Fitting a nanobody to a Chitinophaga VOC domain protein

How does a binder grip a surface where greasy side chains lie among charges, amides and exposed backbone? It has to cover the nonpolar atoms while offering partners to the polar ones it takes out of water. That is the problem posed by a patch of helix, strand and loop on our target, a VOC domain-containing protein from an unclassified Chitinophaga.

Target sequence: MDTTVNLDHVGLSVGNLDKMEAWYKTCFNMREIQHLEIESMQVRTVLLQAPNGFKVELIELKNSTREQRFTDPLNAASVQGYGHMALIVIDLHTVFNELINNGALQVIPPSPAVKKGDTYAYVKDLEGNLIELIQNGRQL

Starting nanobody: QVQLQESGGGLVQPGGSLRLSCAASGSDPNFNSMGWYRQPPGKQREWVATILRSGNALYADSVKGRFAISRDNAKNTVYLQMNDLKPEDTAVYYCNALSEGPDSWGQGTQVTVSS

Modelled complex:
Amino acid sequence: MDTTVNLDHVGLSVGNLDKMEAWYKTCFNMREIQHLEIESMQVRTVLLQAPNGFKVELIELKNSTREQRFTDPLNAASVQGYGHMALIVIDLHTVFNELINNGALQVIPPSPAVKKGDTYAYVKDLEGNLIELIQNGRQL
Amino acid sequence: QVQLQESGGGLVQPGGSLRLSCAASGSDPNFNSMGWYRQPPGKQREWVATILRSGNALYADSVKGRFAISRDNAKNTVYLQMNDLKPEDTAVYYCNALSEGPDSWGQGTQVTVSS
Repeated sequence: MDTTVNLDHVGLSVGNLDKMEAWYKTCFNMREIQHLEIESMQVRTVLLQAPNGFKVELIELKNSTREQRFTDPLNAASVQGYGHMALIVIDLHTVFNELINNGALQVIPPSPAVKKGDTYAYVKDLEGNLIELIQNGRQL
Repeated sequence: QVQLQESGGGLVQPGGSLRLSCAASGSDPNFNSMGWYRQPPGKQREWVATILRSGNALYADSVKGRFAISRDNAKNTVYLQMNDLKPEDTAVYYCNALSEGPDSWGQGTQVTVSS
């Protein structure tokens, strides 16, 4: 039996859909590939896709609240569930600095990872959601 | 705590211009962006524009090409230049500062576009 699966997208609840769509498009060069509105449920969504194919679904539900546990990845884990999204980058210092300049909040600056040769960082997006950035180590 | 003070609202005819100002005072070590929202009569508050630390600006589609957001970092002041104003731009405009904790909001300034 073949049980191979591939990631399609990550869903993210946001407080302001239009603003967060603009931000994700700017920071990750994404484009809108779907927009849905379901008035009876007071929900709006957009599905965004980066040039490399990875997707984020932004979900705006009326009266949603921002999660305060995302001060760092360990505190995020204090409530069971998904804590962060992790992205592989080619140049961690460049991507990290560009995100900070575009309004992301620093959580952990570029640092050596436990896996020898890898480096990582954490930021929060414009609404405080955790994003991990990983640069894989030296390739011979 | 960040305190926000808006100014520059008023009555203007269609096609006119206004410049809103938002002065920020106080301190917040996680302060990273400022922007504008508006609440039209009988409607929910909607996002208008955001200026990022880089100086890059993000705009709602309804105001692109007509509004320009800018910031004077030395004065901790954000401006919204509103050109080619239309009756649908009538709203209370709120300044917003995004931080790690609860967002900071100003008191609002009324903009009315009417003949």

Everything said here about structure and binding comes from computed predictions, not measurements. Residues are numbered sequentially along each chain, without an antibody numbering scheme.

The starting nanobody uses its three binding loops, CDR1 to CDR3, and also its framework, where Y37 hydrogen-bonds to target K19 and W47 rests on target D18, K19 and A22. Each variant is made from the incumbent, the best design so far. Its swaps are carried forward only if it becomes the new incumbent.

1. Problem: In CDR1, N32 hydrogen-bonds to the backbone of target G103 and lies against G103 and L105. In CDR2, R53 grazes target I100 and N101. What do the nonpolar swaps N32M and R53V do? Solution: Computed binding goes down sharply, and the variant cannot be placed reliably on the target. Methionine cannot reproduce the amide's hydrogen bonding, which may matter, but the swaps are not tested separately.

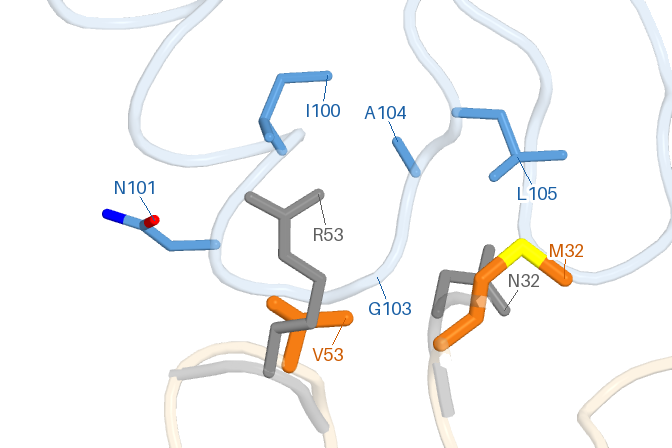
N32M and R53V laid onto the incumbent's pose near target I100, N101, G103 and L105, with old side chains gray, new ones orange and target residues blue. In every panel, a dashed line is a polar contact in that particular model; the description keeps to bonds found in a majority of the models.

2. Problem: S54 in CDR2 sits against target N101 and hydrogen-bonds to its backbone, beside the binder's lightly engaged R53. How does R53Q with S54W fare? Solution: The variant is predicted to bind far worse. Its position is uncertain, but a bulky indole plausibly crowds a turn that approaches the target backbone closely.

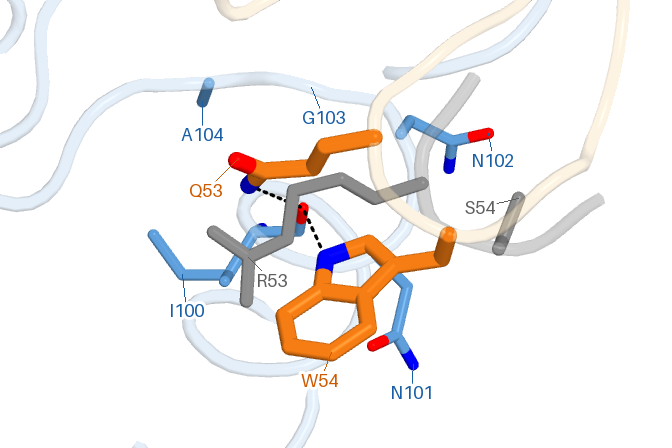
S54W and R53Q beside target residues I100 through A104.

3. Problem: In CDR1, N30 has no lasting target contact and S33 only brushes target L126. What follows from N30M and S33W? Solution: The pair is expected to reduce affinity greatly, and no dependable complex emerges. The old contacts explain little, though tryptophan may be too large for the space around serine.

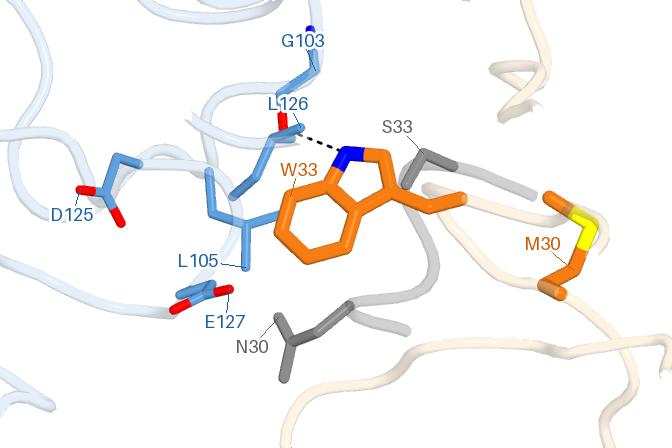
S33W and N30M with target G103, L105 and L126.

4. Problem: N56 in CDR2 hydrogen-bonds to target N102, while G101 in CDR3 skims target R66 and Q68. What is the effect of N56T with G101S? Solution: This variant is expected to be a weaker binder, with no settled placement. Threonine is polar but shorter than asparagine, so it may fall short of target N102.

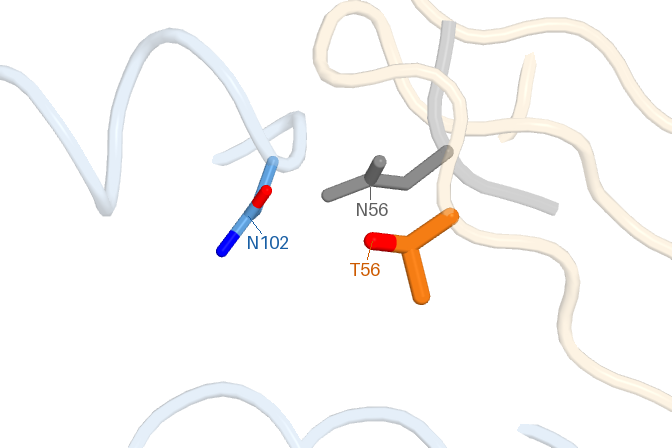
N56T next to target N102.

5. Problem: L58 in CDR2 rests on target A22 and W23. E100 in CDR3 touches target L105 and forms a salt bridge with target K124. Where do L58F and E100P lead? Solution: They are computed to be very unfavorable, leaving the binding geometry unresolved. Proline removes a charge and constrains the loop, while phenylalanine may fit the target helix poorly. Either could be responsible.

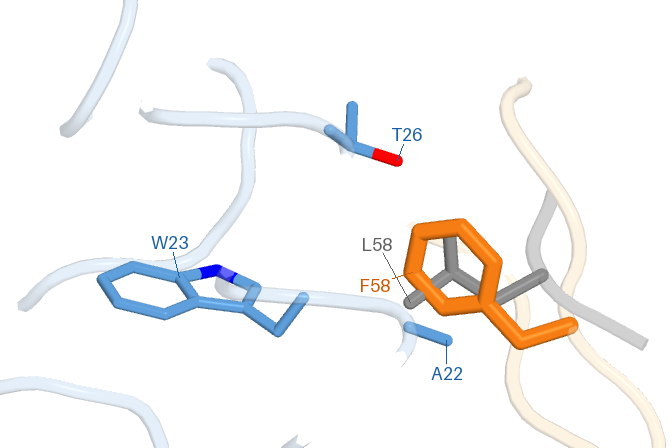
L58F with target A22, W23 and T26.

6. Problem: N32W enlarges the residue facing target G103 and L105, and E100D shortens the acid paired with target K124. How does the design respond? Solution: Predicted binding is far worse, and no arrangement is convincing. Tryptophan may not fit where the small amide does, and aspartate keeps the charge but not the reach of glutamate.

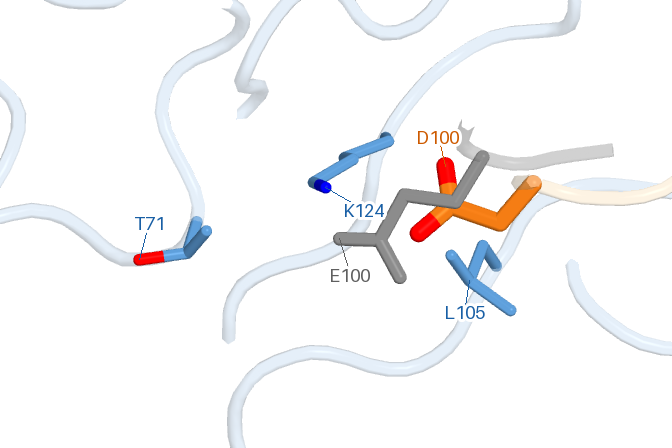
E100D with target T71, L105 and K124.

7. Problem: Binder L58 covers target A22 and W23, and L98 in CDR3 leans on target L126. What happens with the polar swaps L58K and L98N? Solution: Computed binding drops steeply. There is no trustworthy structure to inspect, but burying a charge or an amide against these nonpolar residues is likely to be costly.

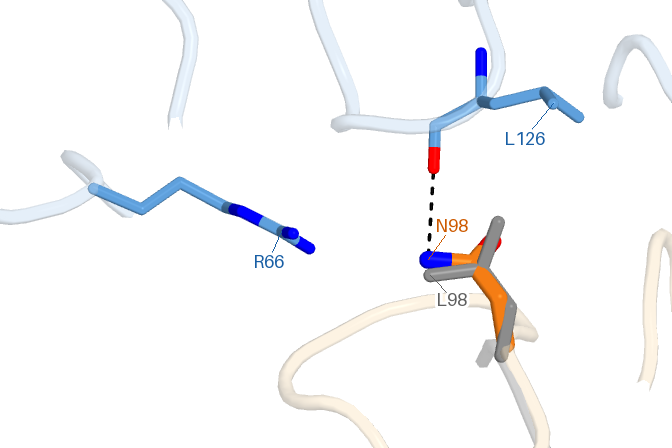
L98N near target R66 and L126.

8. Problem: N56S shortens the hydrogen-bond partner of target N102, and E100Q neutralizes the salt-bridge partner of target K124. Which way does the prediction move? Solution: The swaps are expected to reduce affinity, and the nanobody's placement becomes doubtful. Serine's shorter reach or the missing charge could each contribute.

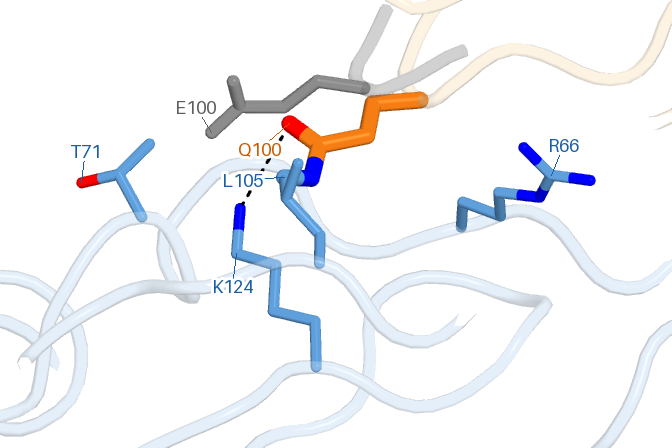
E100Q among target R66, T71, L105 and K124.

9. Problem: Binder S33 makes only glancing contact with target L126, as binder R53 does with target I100 and N101. What comes of S33T and R53Y? Solution: A much weaker binder is expected, without a clear docking position. Such faint contacts do not account for so large a change.

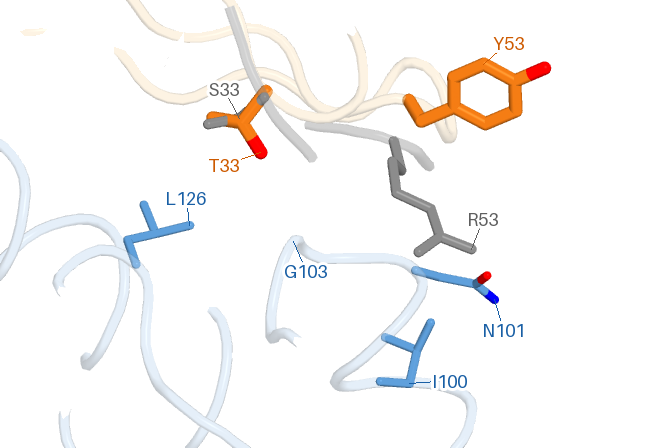
R53Y and S33T with target I100, N101, G103 and L126.

10. Problem: R53A trims the side chain near target I100 and N101, while L58I reshapes the one on target A22 and W23. How does this pair compare with the incumbent? Solution: It is predicted to bind far worse, and its contacts cannot be read reliably. Isoleucine branches closer to the backbone than leucine and may sit differently against the helix, although this variant does not isolate that effect.

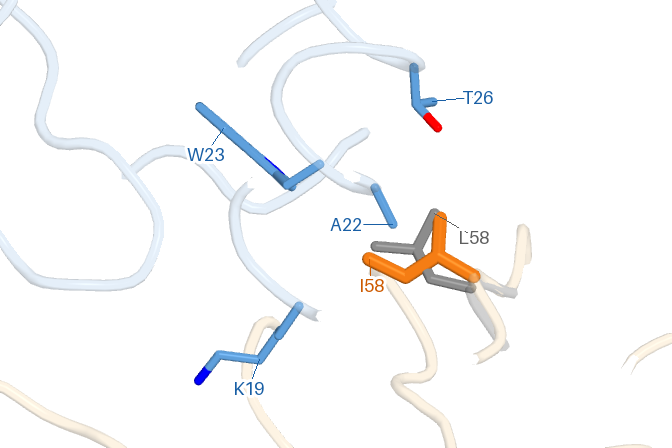
L58I with target K19, A22, W23 and T26.

11. Problem: S99 in CDR3 just reaches target R66, and binder R53 just reaches target I100 and N101. What do R53Y and S99E bring? Solution: The combination is computed to be strongly unfavorable. An acid near an arginine might suggest a salt bridge, but no credible complex supports one, and the cause of the loss remains open.

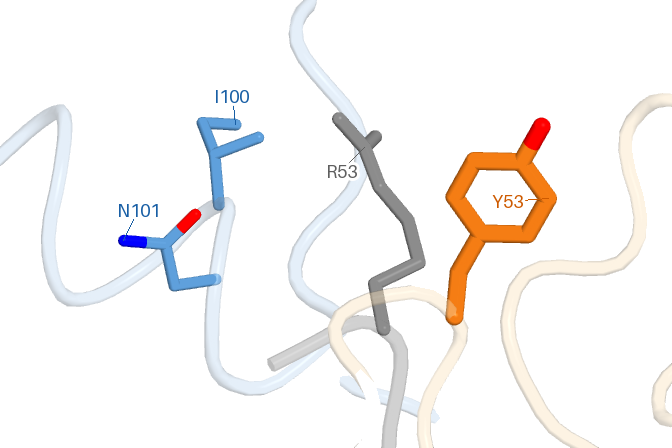
R53Y beside target I100 and N101.

12. Problem: N32D turns the amide bonded to the backbone of target G103 into an acid, and R53A shortens the residue skirting target I100 and N101. What is the result? Solution: Computed binding falls a long way, with no well-defined pose. Aspartate matches asparagine in size but lacks its side-chain hydrogen-bond donor, so it would probably suit a backbone carbonyl poorly.

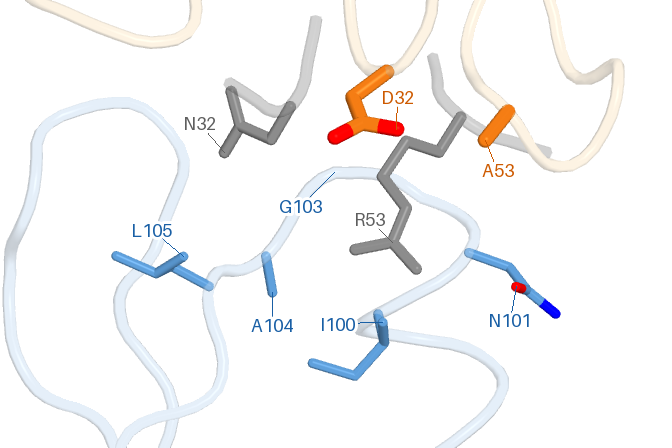
N32D and R53A with target I100, N101, G103 and L105.

13. Problem: Binder L58 lies on target A22 and W23, and binder G101 passes close to target R66 and Q68. How do L58I and G101Y perform together? Solution: They are expected to reduce affinity severely, and the model finds no firm placement. L58I has now appeared in two losing pairs, which casts suspicion on it without clearing the tyrosine.

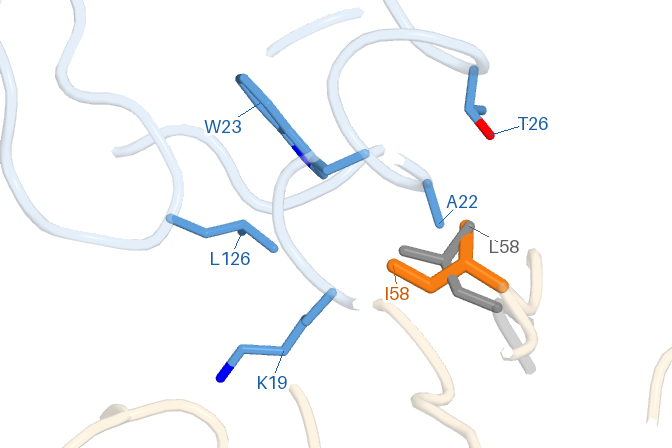
L58I amid target K19, A22, W23, T26 and L126.

14. Problem: P29 in CDR1 makes no consistent target contact, and binder R53 lightly meets target I100 and N101. What about P29L with R53A? Solution: The variant is expected to be a far weaker binder, of uncertain orientation. Direct contacts offer no explanation, though proline may help hold CDR1 in shape.

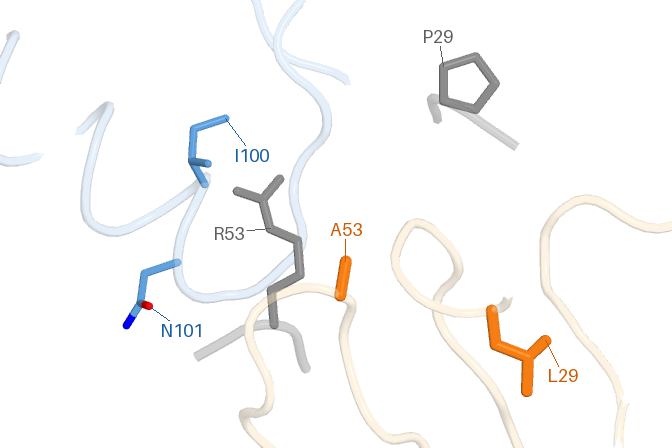
R53A and P29L with target I100 and N101.

15. Problem: In CDR3, G101 grazes target R66 and Q68, and D103 forms a salt bridge with target R66. What do G101L and D103E do? Solution: Computed binding goes up greatly, and this variant becomes the incumbent. Binder L101 settles against target L105 and E127, while E103 keeps the salt bridge. Binder N32 gains a hydrogen bond to the backbone of target A104, and binder R53 and L98 now press on target N101 and L105, respectively. In exchange, binder S54 loses a hydrogen bond to the backbone of target N101, and binder E100 gives up target L105 and its salt bridge to K124. Better nonpolar cover around target L105 is a likely benefit, but the longer acid may also help.

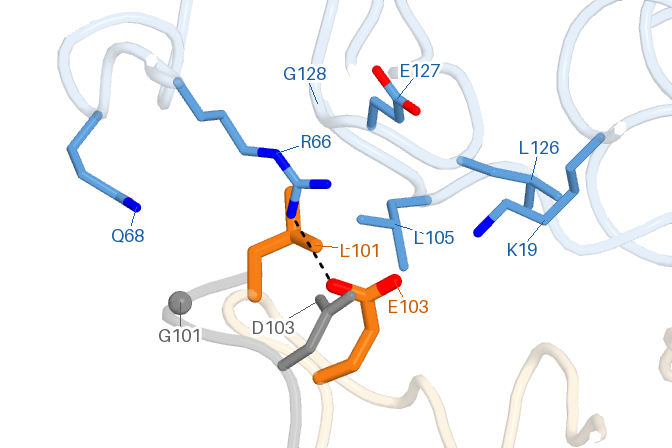
G101L and D103E with target K19, R66, Q68, L105 and E127.

16. Problem: In the new incumbent, N32 touches target G103 and L105 and bonds to the backbone of target A104, while L58 rests on target A22 and W23. What happens with N32F and L58F? Solution: The variant is predicted to bind much worse. The nanobody shifts, bringing F32 onto target N101 and F58 onto target A22 and T26. New hydrogen bonds reach target N101 and K19, but binder W47 leaves target A22, and binder S54 loses its backbone pairing and packing with target N101. The rings seem to force a poorer overall fit.

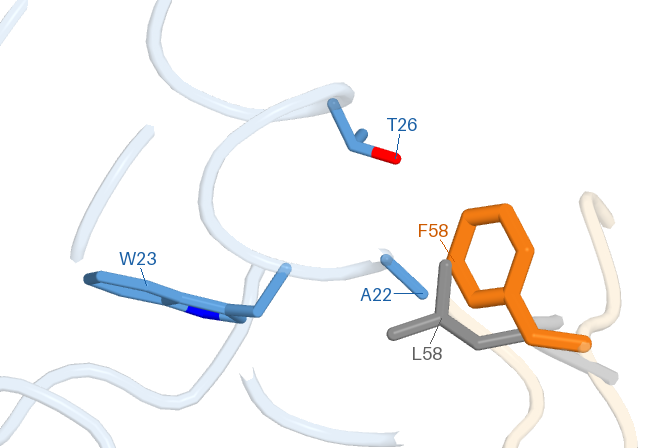
L58F facing target A22, W23 and T26.

17. Problem: Binder L98 now contacts target L105 and L126, and binder E103 pairs with target R66. How does L98I with E103R fare? Solution: The swaps are computed to be highly unfavorable, and the bound arrangement is unclear. The charge reversal probably sets arginine against arginine, and the altered branching may also disturb nonpolar packing.

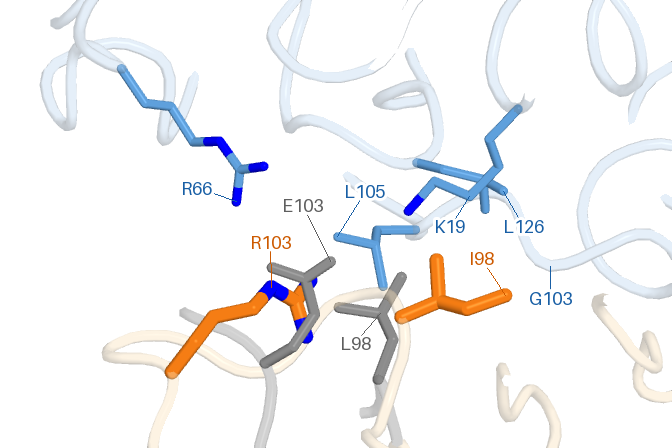
L98I and E103R laid onto the incumbent's pose near target K19, R66, L105 and L126.

18. Problem: In the incumbent's CDR2, L52 lies against target W23 and N102, while R53 rests on target N101 and shares a backbone-to-backbone hydrogen bond with it. What follows from L52F and R53A? Solution: The pair is expected to enhance affinity, and the variant takes over as incumbent. Binder F52 spreads across target N102, G103 and L126, while A53 has no persistent contact. Binder S54 trades its backbone-to-backbone bond with target N101 for another hydrogen bond to that backbone. Binder N32 loses its bond to target A104, and binder L98 leaves target L105. The ring's broad contact plausibly drives the gain, though neither swap is tested alone. Arginine at binder position 53 is evidently dispensable in this setting.

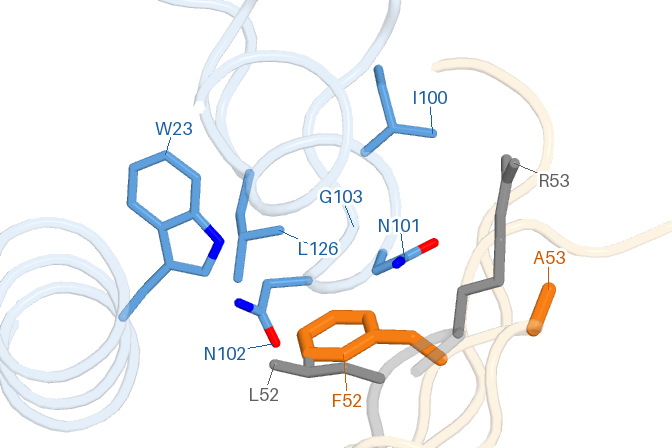
L52F and R53A with target W23, N101, N102, G103 and L126.

The best design overall is variant 18, which carries L52F, R53A, G101L and D103E and is predicted to bind far better than the starting nanobody.

Final sequence: QVQLQESGGGLVQPGGSLRLSCAASGSDPNFNSMGWYRQPPGKQREWVATIFASGNALYADSVKGRFAISRDNAKNTVYLQMNDLKPEDTAVYYCNALSELPESWGQGTQVTVSS

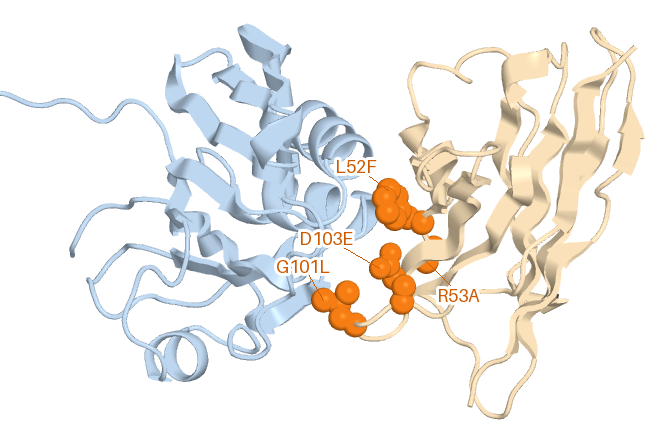
The whole final complex, with the target pale blue, the binder pale orange and the side chains that differ from the start as orange spheres.

What, then, does this target want? In the confidently modelled final interface, small polar side chains read the target's stretch from N101 to G103. Binder N32 hydrogen-bonds to the backbone of target G103, binder S54 to the backbone of target N101, and binder N56 to target N102. Larger side chains supply the packing: binder F52 covers target N102, G103 and L126, binder L58 lies on target W23 and T26, and binder W47 on target D18, K19 and A22. Binder Y37 hydrogen-bonds to target K19, though neither it nor W47 is ever varied.

In CDR3, the predictions favor leucine at 101 together with glutamate at 103, and keeping leucine at 98. The details there are less certain. Neither leucine is among the steady contacts of the final model, and E103 pairs there with target K19 instead of R66. Both partners are positive, which argues for an acid at that position.

The predictions disfavor variants with bulky or acidic residues at binder position 32, tryptophan at 33 or 54, shorter side chains at 56, substitutes for leucine at 58 or 98, or a positive charge at 103. Every variant that replaces binder E100 also loses ground, although its salt bridge is absent from the best design. Because all swaps come in pairs, these are patterns rather than proofs for single residues. Taken together, they favor keeping the small hydrogen-bonding residues and adding nonpolar surface beside them, around target G103, L105 and L126.